Biochemist: One loop valine stands out on this target, a Microviridae nonstructural protein, because both chains of our starting antibody Fv touch it.

The target: MKLNAYTIFDVASGIYMRPFFSQADGQAIRGFKDIATDADHEVGKHPEDYTLFRVGSFNDTTGKMDGDELEKLATGLEMVAQDRQPTQADLKLATEG

The starting design: VH: QVQLKESGPGLVAPSQSLSITCTVSGFSVTGKLMNWVRQPPGKGLEWLGMIVIKTYILYNSALKSRLSISKDNSKSQVFLKMNSLHTDDTARYYCARTRGYGMHYWGQGTTLTVSS VL: DIQMTQSPASLSASVGETVTITCRASGNIYNRLAWYQQKQGKSPQLLVYYTNKLADGVPSRFSGSGSGTQYSLKINSLQPEDFGSYYCQHGGNLPPTFGGGTKLEIK

Here is the predicted structure of the unmutated complex.
Amino acid sequence: MKLNAYTIFDVASGIYMRPFFSQADGQAIRGFKDIATDADHEVGKHPEDYTLFRVGSFNDTTGKMDGDELEKLATGLEMVAQDRQPTQADLKLATEG
Amino acid sequence: QVQLKESGPGLVAPSQSLSITCTVSGFSVTGKLMNWVRQPPGKGLEWLGMIVIKTYILYNSALKSRLSISKDNSKSQVFLKMNSLHTDDTARYYCARTRGYGMHYWGQGTTLTVSS
Amino acid sequence: DIQMTQSPASLSASVGETVTITCRASGNIYNRLAWYQQKQGKSPQLLVYYTNKLADGVPSRFSGSGSGTQYSLKINSLQPEDFGSYYCQHGGNLPPTFGGGTKLEIK
Repeated sequence: MKLNAYTIFDVASGIYMRPFFSQADGQAIRGFKDIATDADHEVGKHPEDYTLFRVGSFNDTTGKMDGDELEKLATGLEMVAQDRQPTQADLKLATEG
Repeated sequence: QVQLKESGPGLVAPSQSLSITCTVSGFSVTGKLMNWVRQPPGKGLEWLGMIVIKTYILYNSALKSRLSISKDNSKSQVFLKMNSLHTDDTARYYCARTRGYGMHYWGQGTTLTVSS
Repeated sequence: DIQMTQSPASLSASVGETVTITCRASGNIYNRLAWYQQKQGKSPQLLVYYTNKLADGVPSRFSGSGSGTQYSLKINSLQPEDFGSYYCQHGGNLPPTFGGGTKLEIK
């Protein structure tokens, strides 16, 4: 299976966190949102400092790691803002009811 | 051995544009947080902006309309461009790298004089 | 944006004295404060980062302290090479801003 490799960048320190792996960007973004909105997590204490990047891939069958250009996927502030905004379904329900 | 060296035009007329190059040795600029800072004669330090990658750039909000920061990883260079220069833009311009909550590496700076 | 109020703006002291420079932030900066020394005609050099961590090669007579919105740089037993300008800088959020500076002159 080919997994995507991700990291979280801390702009306050200029340092990248240890990488982690997931099958798809959506899974990584969902996990990042969970920690960015968690007041007890380091990311959640300072969501304005953290950004999720995709950095490459890992094949868990062959053990091969490949690097890509760093790609910015989401910021901690975007995750906090999304958590408080109504969804498109919420807006549709309100206009139809 | 880490070295950052800024180079620029020295003297520029008002309304023209500035281009300054920061050339880096001793570390790779790829993915590093690089800053531009200026200091007018006899005055304090003013942060201008920073770049991490080409899609993650931040500018001083008061100057954003006139600034452009870019990076060439293969040449180990960071660039500052500033348009529509005023005499108030006369300053020494520095590049610097943020690491561990401090700007650990600074260039020597290059002086820009904006004069008619 | 968080503003840094640095005091005093200038300070005269003799070799061997102990001096303290302070910075107050307009909001919590979570110990993300750096101090820089700048000698006339030279670039700034990092002295202290993250409130109290000394940068490489900085003499132990320099120390930083503080929390929340109030931070200090202390220089024990001043040496002739310590005169110049000092700046604080926060990294509490973006953009990082500098204090107005303190000019330390030898009496």

Structural biologist: That is target V11, numbering sequentially along each chain. Binder residues carry the label heavy or light, and all others are the target's. These structures and outcomes come from a prediction model, so real binding may differ. Each variant is compared with the reference, the best design so far.

Biochemist: Take heavy Y56L+G100R+Y101K. Heavy Y56 packs against target F9, V11 and F53, heavy G100 hydrogen-bonds backbone to backbone with S13, and heavy Y101 bonds to D10 while covering A12 and S13. Improvement or regression?

Structural biologist: A predicted regression, with no reliable pose. Losing two aromatic rings and adding two charges may suit this largely uncharged patch poorly, but no single substitution can be blamed.

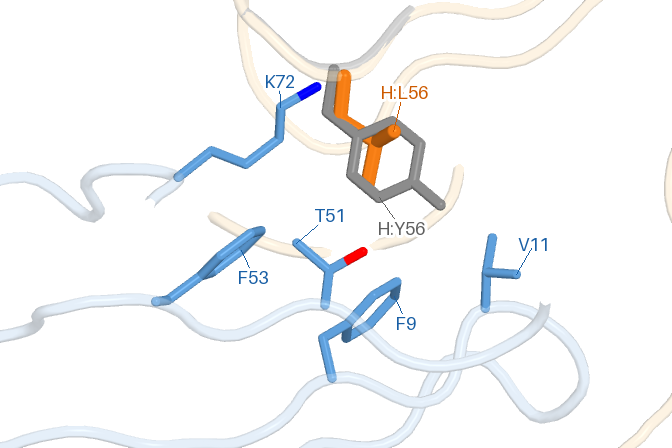
Heavy Y56L overlaid on the earlier pose near target F9, V11 and F53, with the old side chain gray, the new orange and the target blue. Here and below, any dashes link polar atoms that lie close in one sampled model; the text follows the consensus of the predictions, so the two can differ.

Biochemist: Light G91 grazes target A12. Which way does light G91D shift affinity?

Structural biologist: Downward, in the model, and the binding mode becomes uncertain. A carboxylate beside alanine's methyl group may shed water without finding a partner.

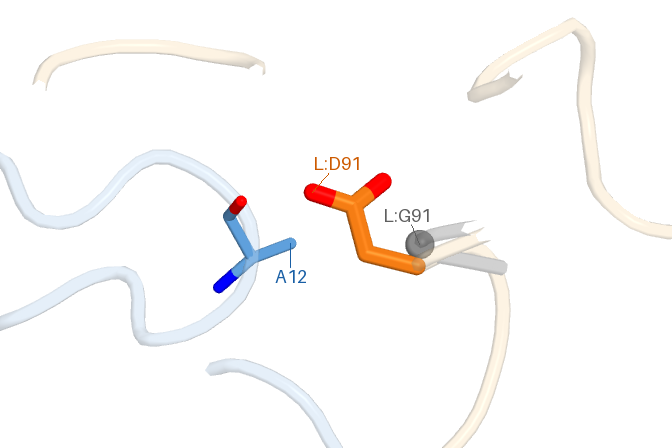
Light G91D overlaid on the earlier pose beside target A12.

Biochemist: Is heavy Y101W plus light G91N neutral? The tyrosine contacts target D10, A12 and S13, and the glycine skims A12.

Structural biologist: Yes, neutral as predicted, so the reference stays. Tryptophan still covers A12 and S13, and asparagine only skims A12. The hydrogen bond to D10 disappears, suggesting that the ring matters more than that bond.

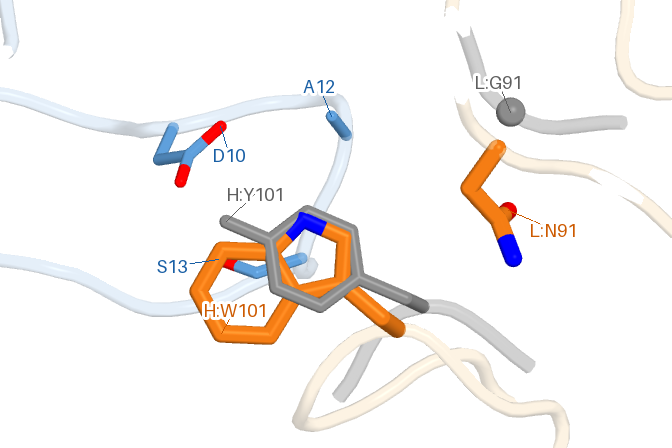
Heavy Y101W and light G91N with target D10, A12 and S13.

Biochemist: Heavy V52, in CDR-H2, rests on target F9, while heavy R99, in CDR-H3, hardly reaches S13. Does heavy V52L+R99Y make the binder less sticky?

Structural biologist: No, it is predicted to be stickier and becomes the reference. Leucine reaches F9, F53 and L70, and tyrosine meets I15, though heavy Y56 leaves F9. Both substitutions extend hydrophobic coverage, so either could account for the gain.

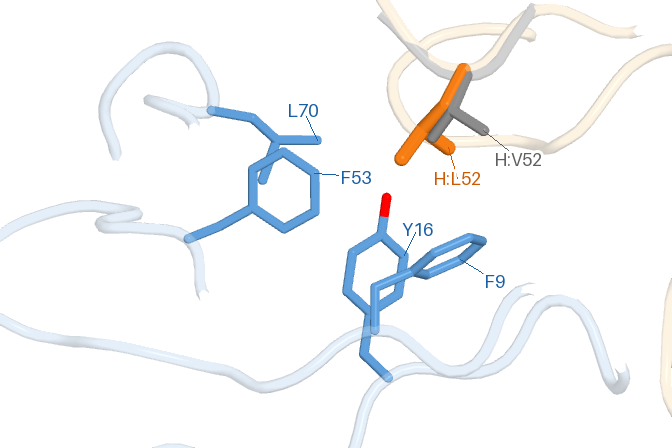
Heavy V52L among target F9, Y16, F53 and L70.

Biochemist: Heavy L33 lies on target F9 and V11, and heavy Y56 now on V11, T51 and F53. Is heavy L33I+Y56L better or worse?

Structural biologist: Far worse by prediction, with no trustworthy pose. Isoleucine branches nearer the backbone, and leucine lacks tyrosine's broad face. Either might spoil the fit around V11.

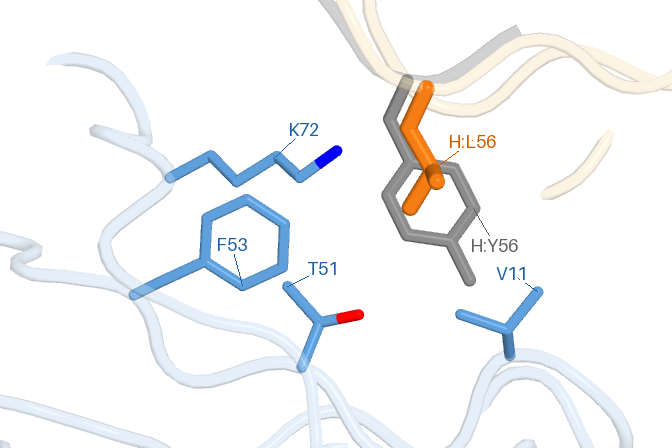
Heavy Y56L near target V11, T51, F53 and K72.

Biochemist: Heavy G100 has just its backbone bond to target S13. Where does heavy G100N move affinity?

Structural biologist: Upward, the model says, and we keep it. Asparagine preserves that bond and packs against I15, which heavy Y99 releases. Heavy Y101 trades its D10 bond for a backbone bond to S13. This doubled backbone pairing probably holds CDR-H3 more firmly against the target loop.

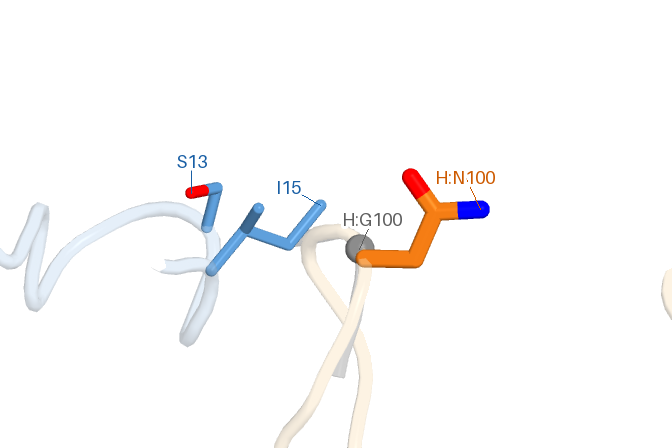
Heavy G100N beside target S13 and I15.

Biochemist: Is heavy Y101L neutral? The tyrosine covers target A12 and S13 and makes that backbone bond.

Structural biologist: No, it is predicted to be severely detrimental, leaving no dependable pose. Leucine has the same backbone, and tryptophan is tolerated here, so the likely loss is a flat ring lying over those small residues.

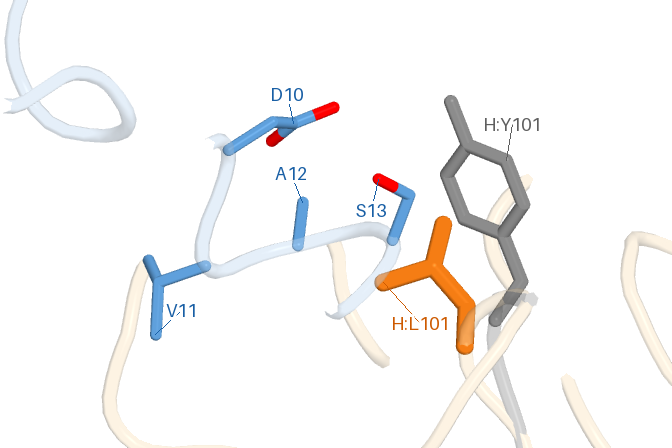
Heavy Y101L overlaid on the earlier pose by target D10, V11, A12 and S13.

Biochemist: Light G91 still brushes target A12, and light N93 has no consistent partner. Is light G91L+N93S less sticky?

Structural biologist: Yes, less sticky in the model. Leucine packs against A12, and serine brushes A12, E48 and D49. Light R32 and heavy Y101 both leave A12, the former bonding to D10 and Y50, while heavy Y101 replaces heavy N100 on I15. That reshuffling may cost more than it brings, but the contacts give no clear answer.

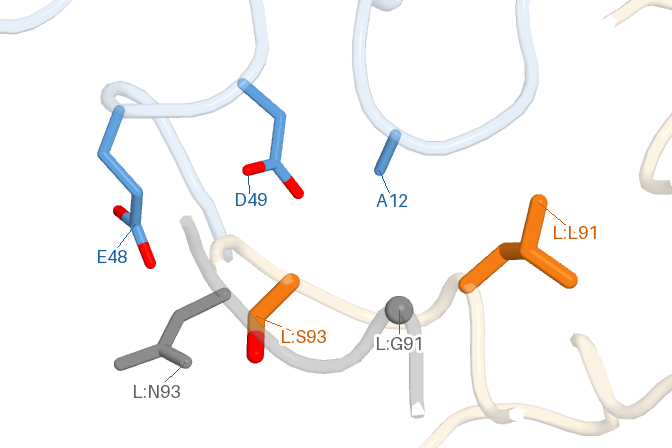
Light G91L+N93S with target A12, E48 and D49.

Biochemist: Consider heavy Y56R+Y99M plus light R32K. Heavy Y56 sits on target V11 and T51, and heavy Y99 grazes S13 and G14. Light R32 contacts A12 and H46 and forms a salt bridge with D49. Gain or loss?

Structural biologist: A large predicted loss, without a convincing pose. Arginine puts charge beside V11, and lysine keeps the light-chain charge but lacks arginine's flat, hydrogen-bonding tip. The three effects cannot be separated.

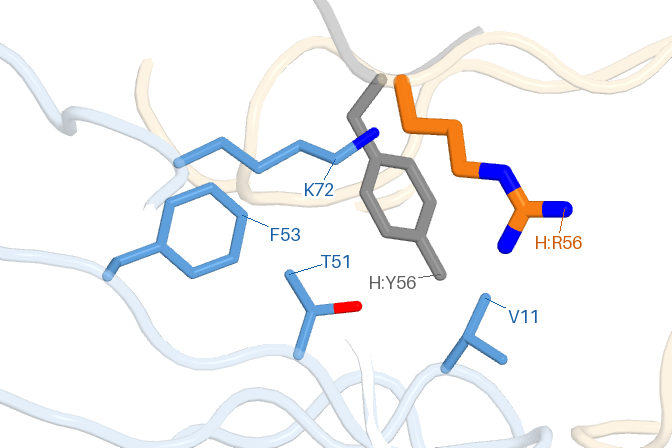
Heavy Y56R overlaid on the earlier pose near target V11, T51, F53 and K72.

Biochemist: Heavy T55 makes a backbone hydrogen bond with target K72, and light N93 remains unpartnered. Which direction for heavy T55D plus light N93S?

Structural biologist: Predicted affinity falls sharply, and no pose is credible. An acid near lysine sounds attractive, but it might disturb the CDR-H2 turn. The serine appears in two losing variants, so it is also suspect.

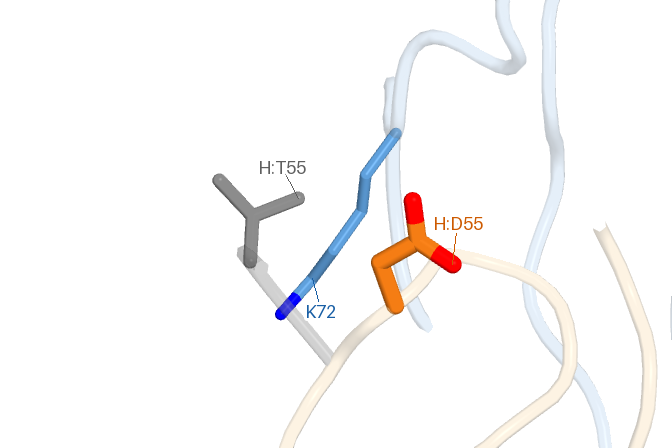
Heavy T55D overlaid on the earlier pose beside target K72.

Biochemist: In CDR-L3, light G91 and light L94 only graze target A12 and V11, respectively. Is light G91L+L94P neutral?

Structural biologist: No, it is predicted to be beneficial and becomes the reference. Proline packs against V11, while leucine only brushes A12. Light N93 now meets E48, light R32 hydrogen-bonds to H46, and heavy Y99 regains I15. Proline may stiffen the loop in a useful shape, and the leucine's value seems to depend on its neighbours.

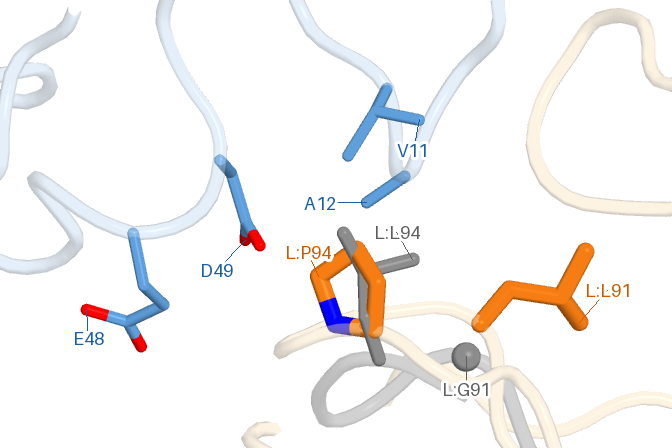
Light G91L+L94P with target V11, A12, E48 and D49.

Biochemist: Heavy T98 sits loosely against target V11 through G14. Does heavy T98I reduce stickiness?

Structural biologist: No, it is about equally sticky in the model, so threonine stays. Isoleucine makes the same faint contacts, probably too distant for extra hydrophobicity to pay.

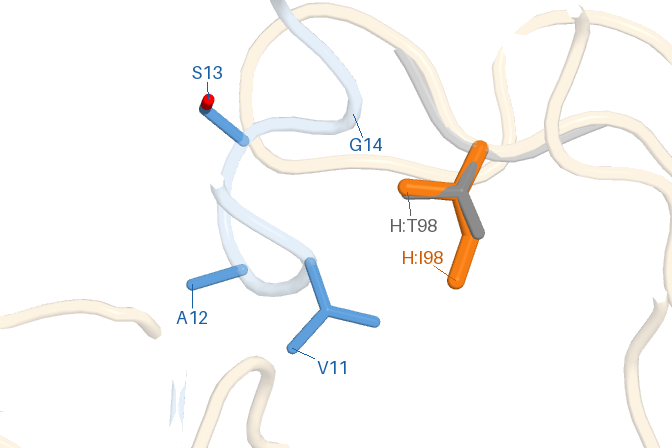
Heavy T98I near target V11, A12, S13 and G14.

Biochemist: Heavy L52 packs against target F9 and F53. Is heavy L52W a step forward or back?

Structural biologist: A long step back, as computed, with no secure pose. This space accepts valine and leucine, so the rigid indole is probably too bulky.

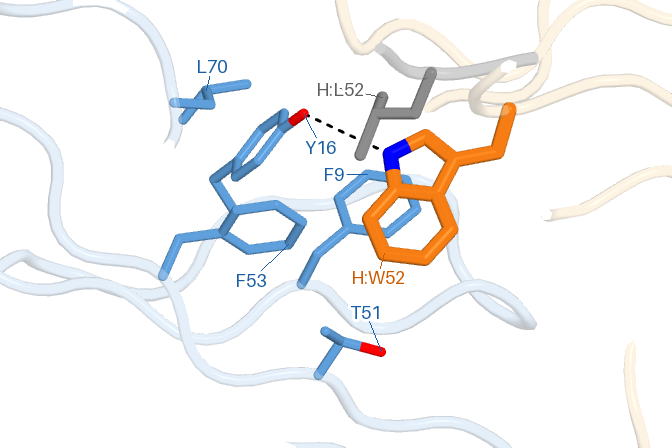
Heavy L52W among target F9, Y16, T51, F53 and L70.

Biochemist: Heavy Y99 rests on target I15, light Y30 on H46, and light N52 has no lasting contact. How does affinity respond to heavy Y99W plus light Y30T+N52D?

Structural biologist: It is expected to rise, and all three carry forward. Threonine packs against H46 and hydrogen-bonds to it, as light R32 loses its own bond there. Tryptophan only skims S13 through I15, and aspartate finds no steady partner. Light L91 settles onto A12, while heavy Y56 loses its contact with F53. The threonine's bond is a plausible cause, though it is not isolated.

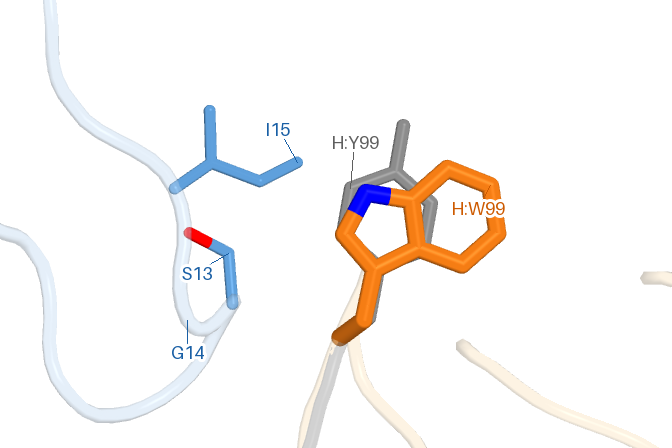
Heavy Y99W by target S13, G14 and I15.

Biochemist: Is heavy W99V plus light T30V neutral, given the tryptophan's faint contacts with target S13 through I15 and the threonine's bond to H46?

Structural biologist: No, the prediction is detrimental. Heavy V99 keeps the faint contacts and heavy Y56 regains F53. Light V30 still packs against H46 but has no hydroxyl to bond with it. That may explain the drop, although losing tryptophan's bulk could contribute.

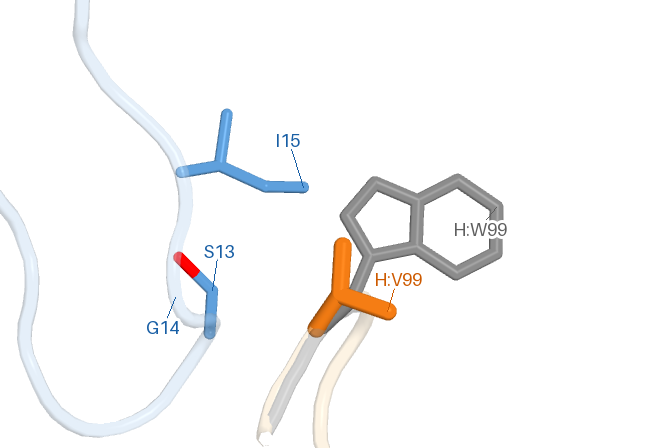
Heavy W99V by target S13, G14 and I15.

Biochemist: Heavy Y56 lies on target V11 and T51, and heavy Y101 covers A12 and S13, with its backbone bond to the latter. Is heavy Y56K+Y101F less sticky?

Structural biologist: Yes, predicted to be much less so, with no reliable pose. Phenylalanine keeps a ring, so I suspect the lysine beside hydrophobic V11, though the missing hydroxyl could matter too.

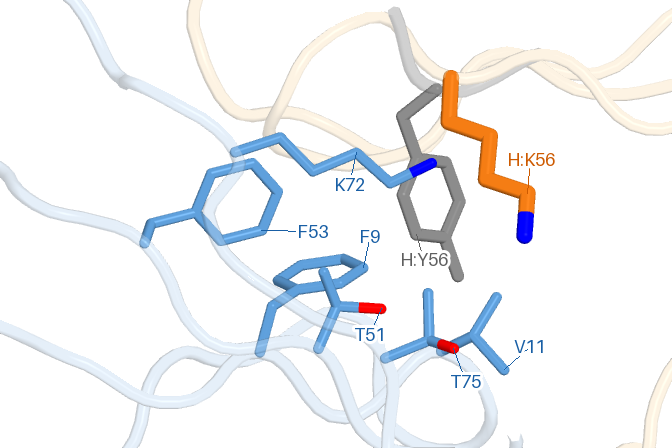
Heavy Y56K overlaid on the earlier pose near target F9, V11, T51, F53 and K72.

Biochemist: Which design comes out best?

Structural biologist: The one carrying heavy V52L+R99W+G100N and light Y30T+N52D+G91L+L94P. It is predicted to bind far better than the start, with a confidently modelled interface.

Its sequence: VH: QVQLKESGPGLVAPSQSLSITCTVSGFSVTGKLMNWVRQPPGKGLEWLGMILIKTYILYNSALKSRLSISKDNSKSQVFLKMNSLHTDDTARYYCARTWNYGMHYWGQGTTLTVSS VL: DIQMTQSPASLSASVGETVTITCRASGNITNRLAWYQQKQGKSPQLLVYYTDKLADGVPSRFSGSGSGTQYSLKINSLQPEDFGSYYCQHLGNPPPTFGGGTKLEIK

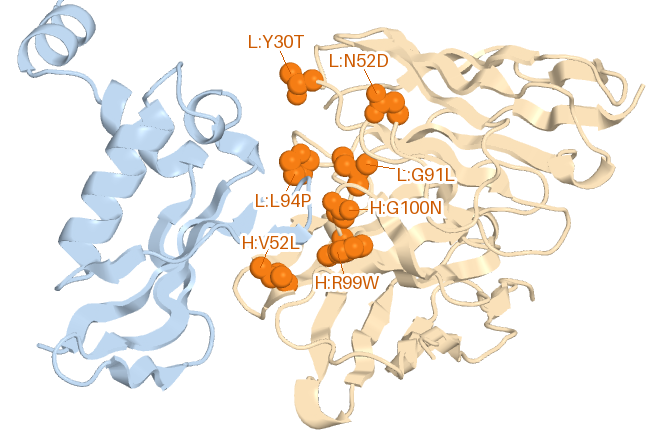
The final complex, with the target pale blue, the binder pale orange and side chains that differ from the start as orange spheres.

Biochemist: So what does this target want from a binder?

Structural biologist: The predictions favor snug hydrophobic cover over target F9, V11, F53 and L70, supplied by heavy L33, M50, L52, I53 and Y56 and light P94. Over A12 and S13 they favor an aromatic ring at heavy 101, with heavy N100 and Y101 both bonding to the backbone of S13 and the asparagine reaching I15.

At the polar edge, they favor a small hydroxyl side chain at light 30 for H46. They also keep light N93 by E48 and D49, and light R32, whose salt bridge ends up with E42.

They argue against tryptophan at heavy 52, leucine at heavy 101 and aspartate at light 91. Every variant replacing heavy Y56 or light N93 also fares worse, though always alongside other substitutions, so those warnings are less certain.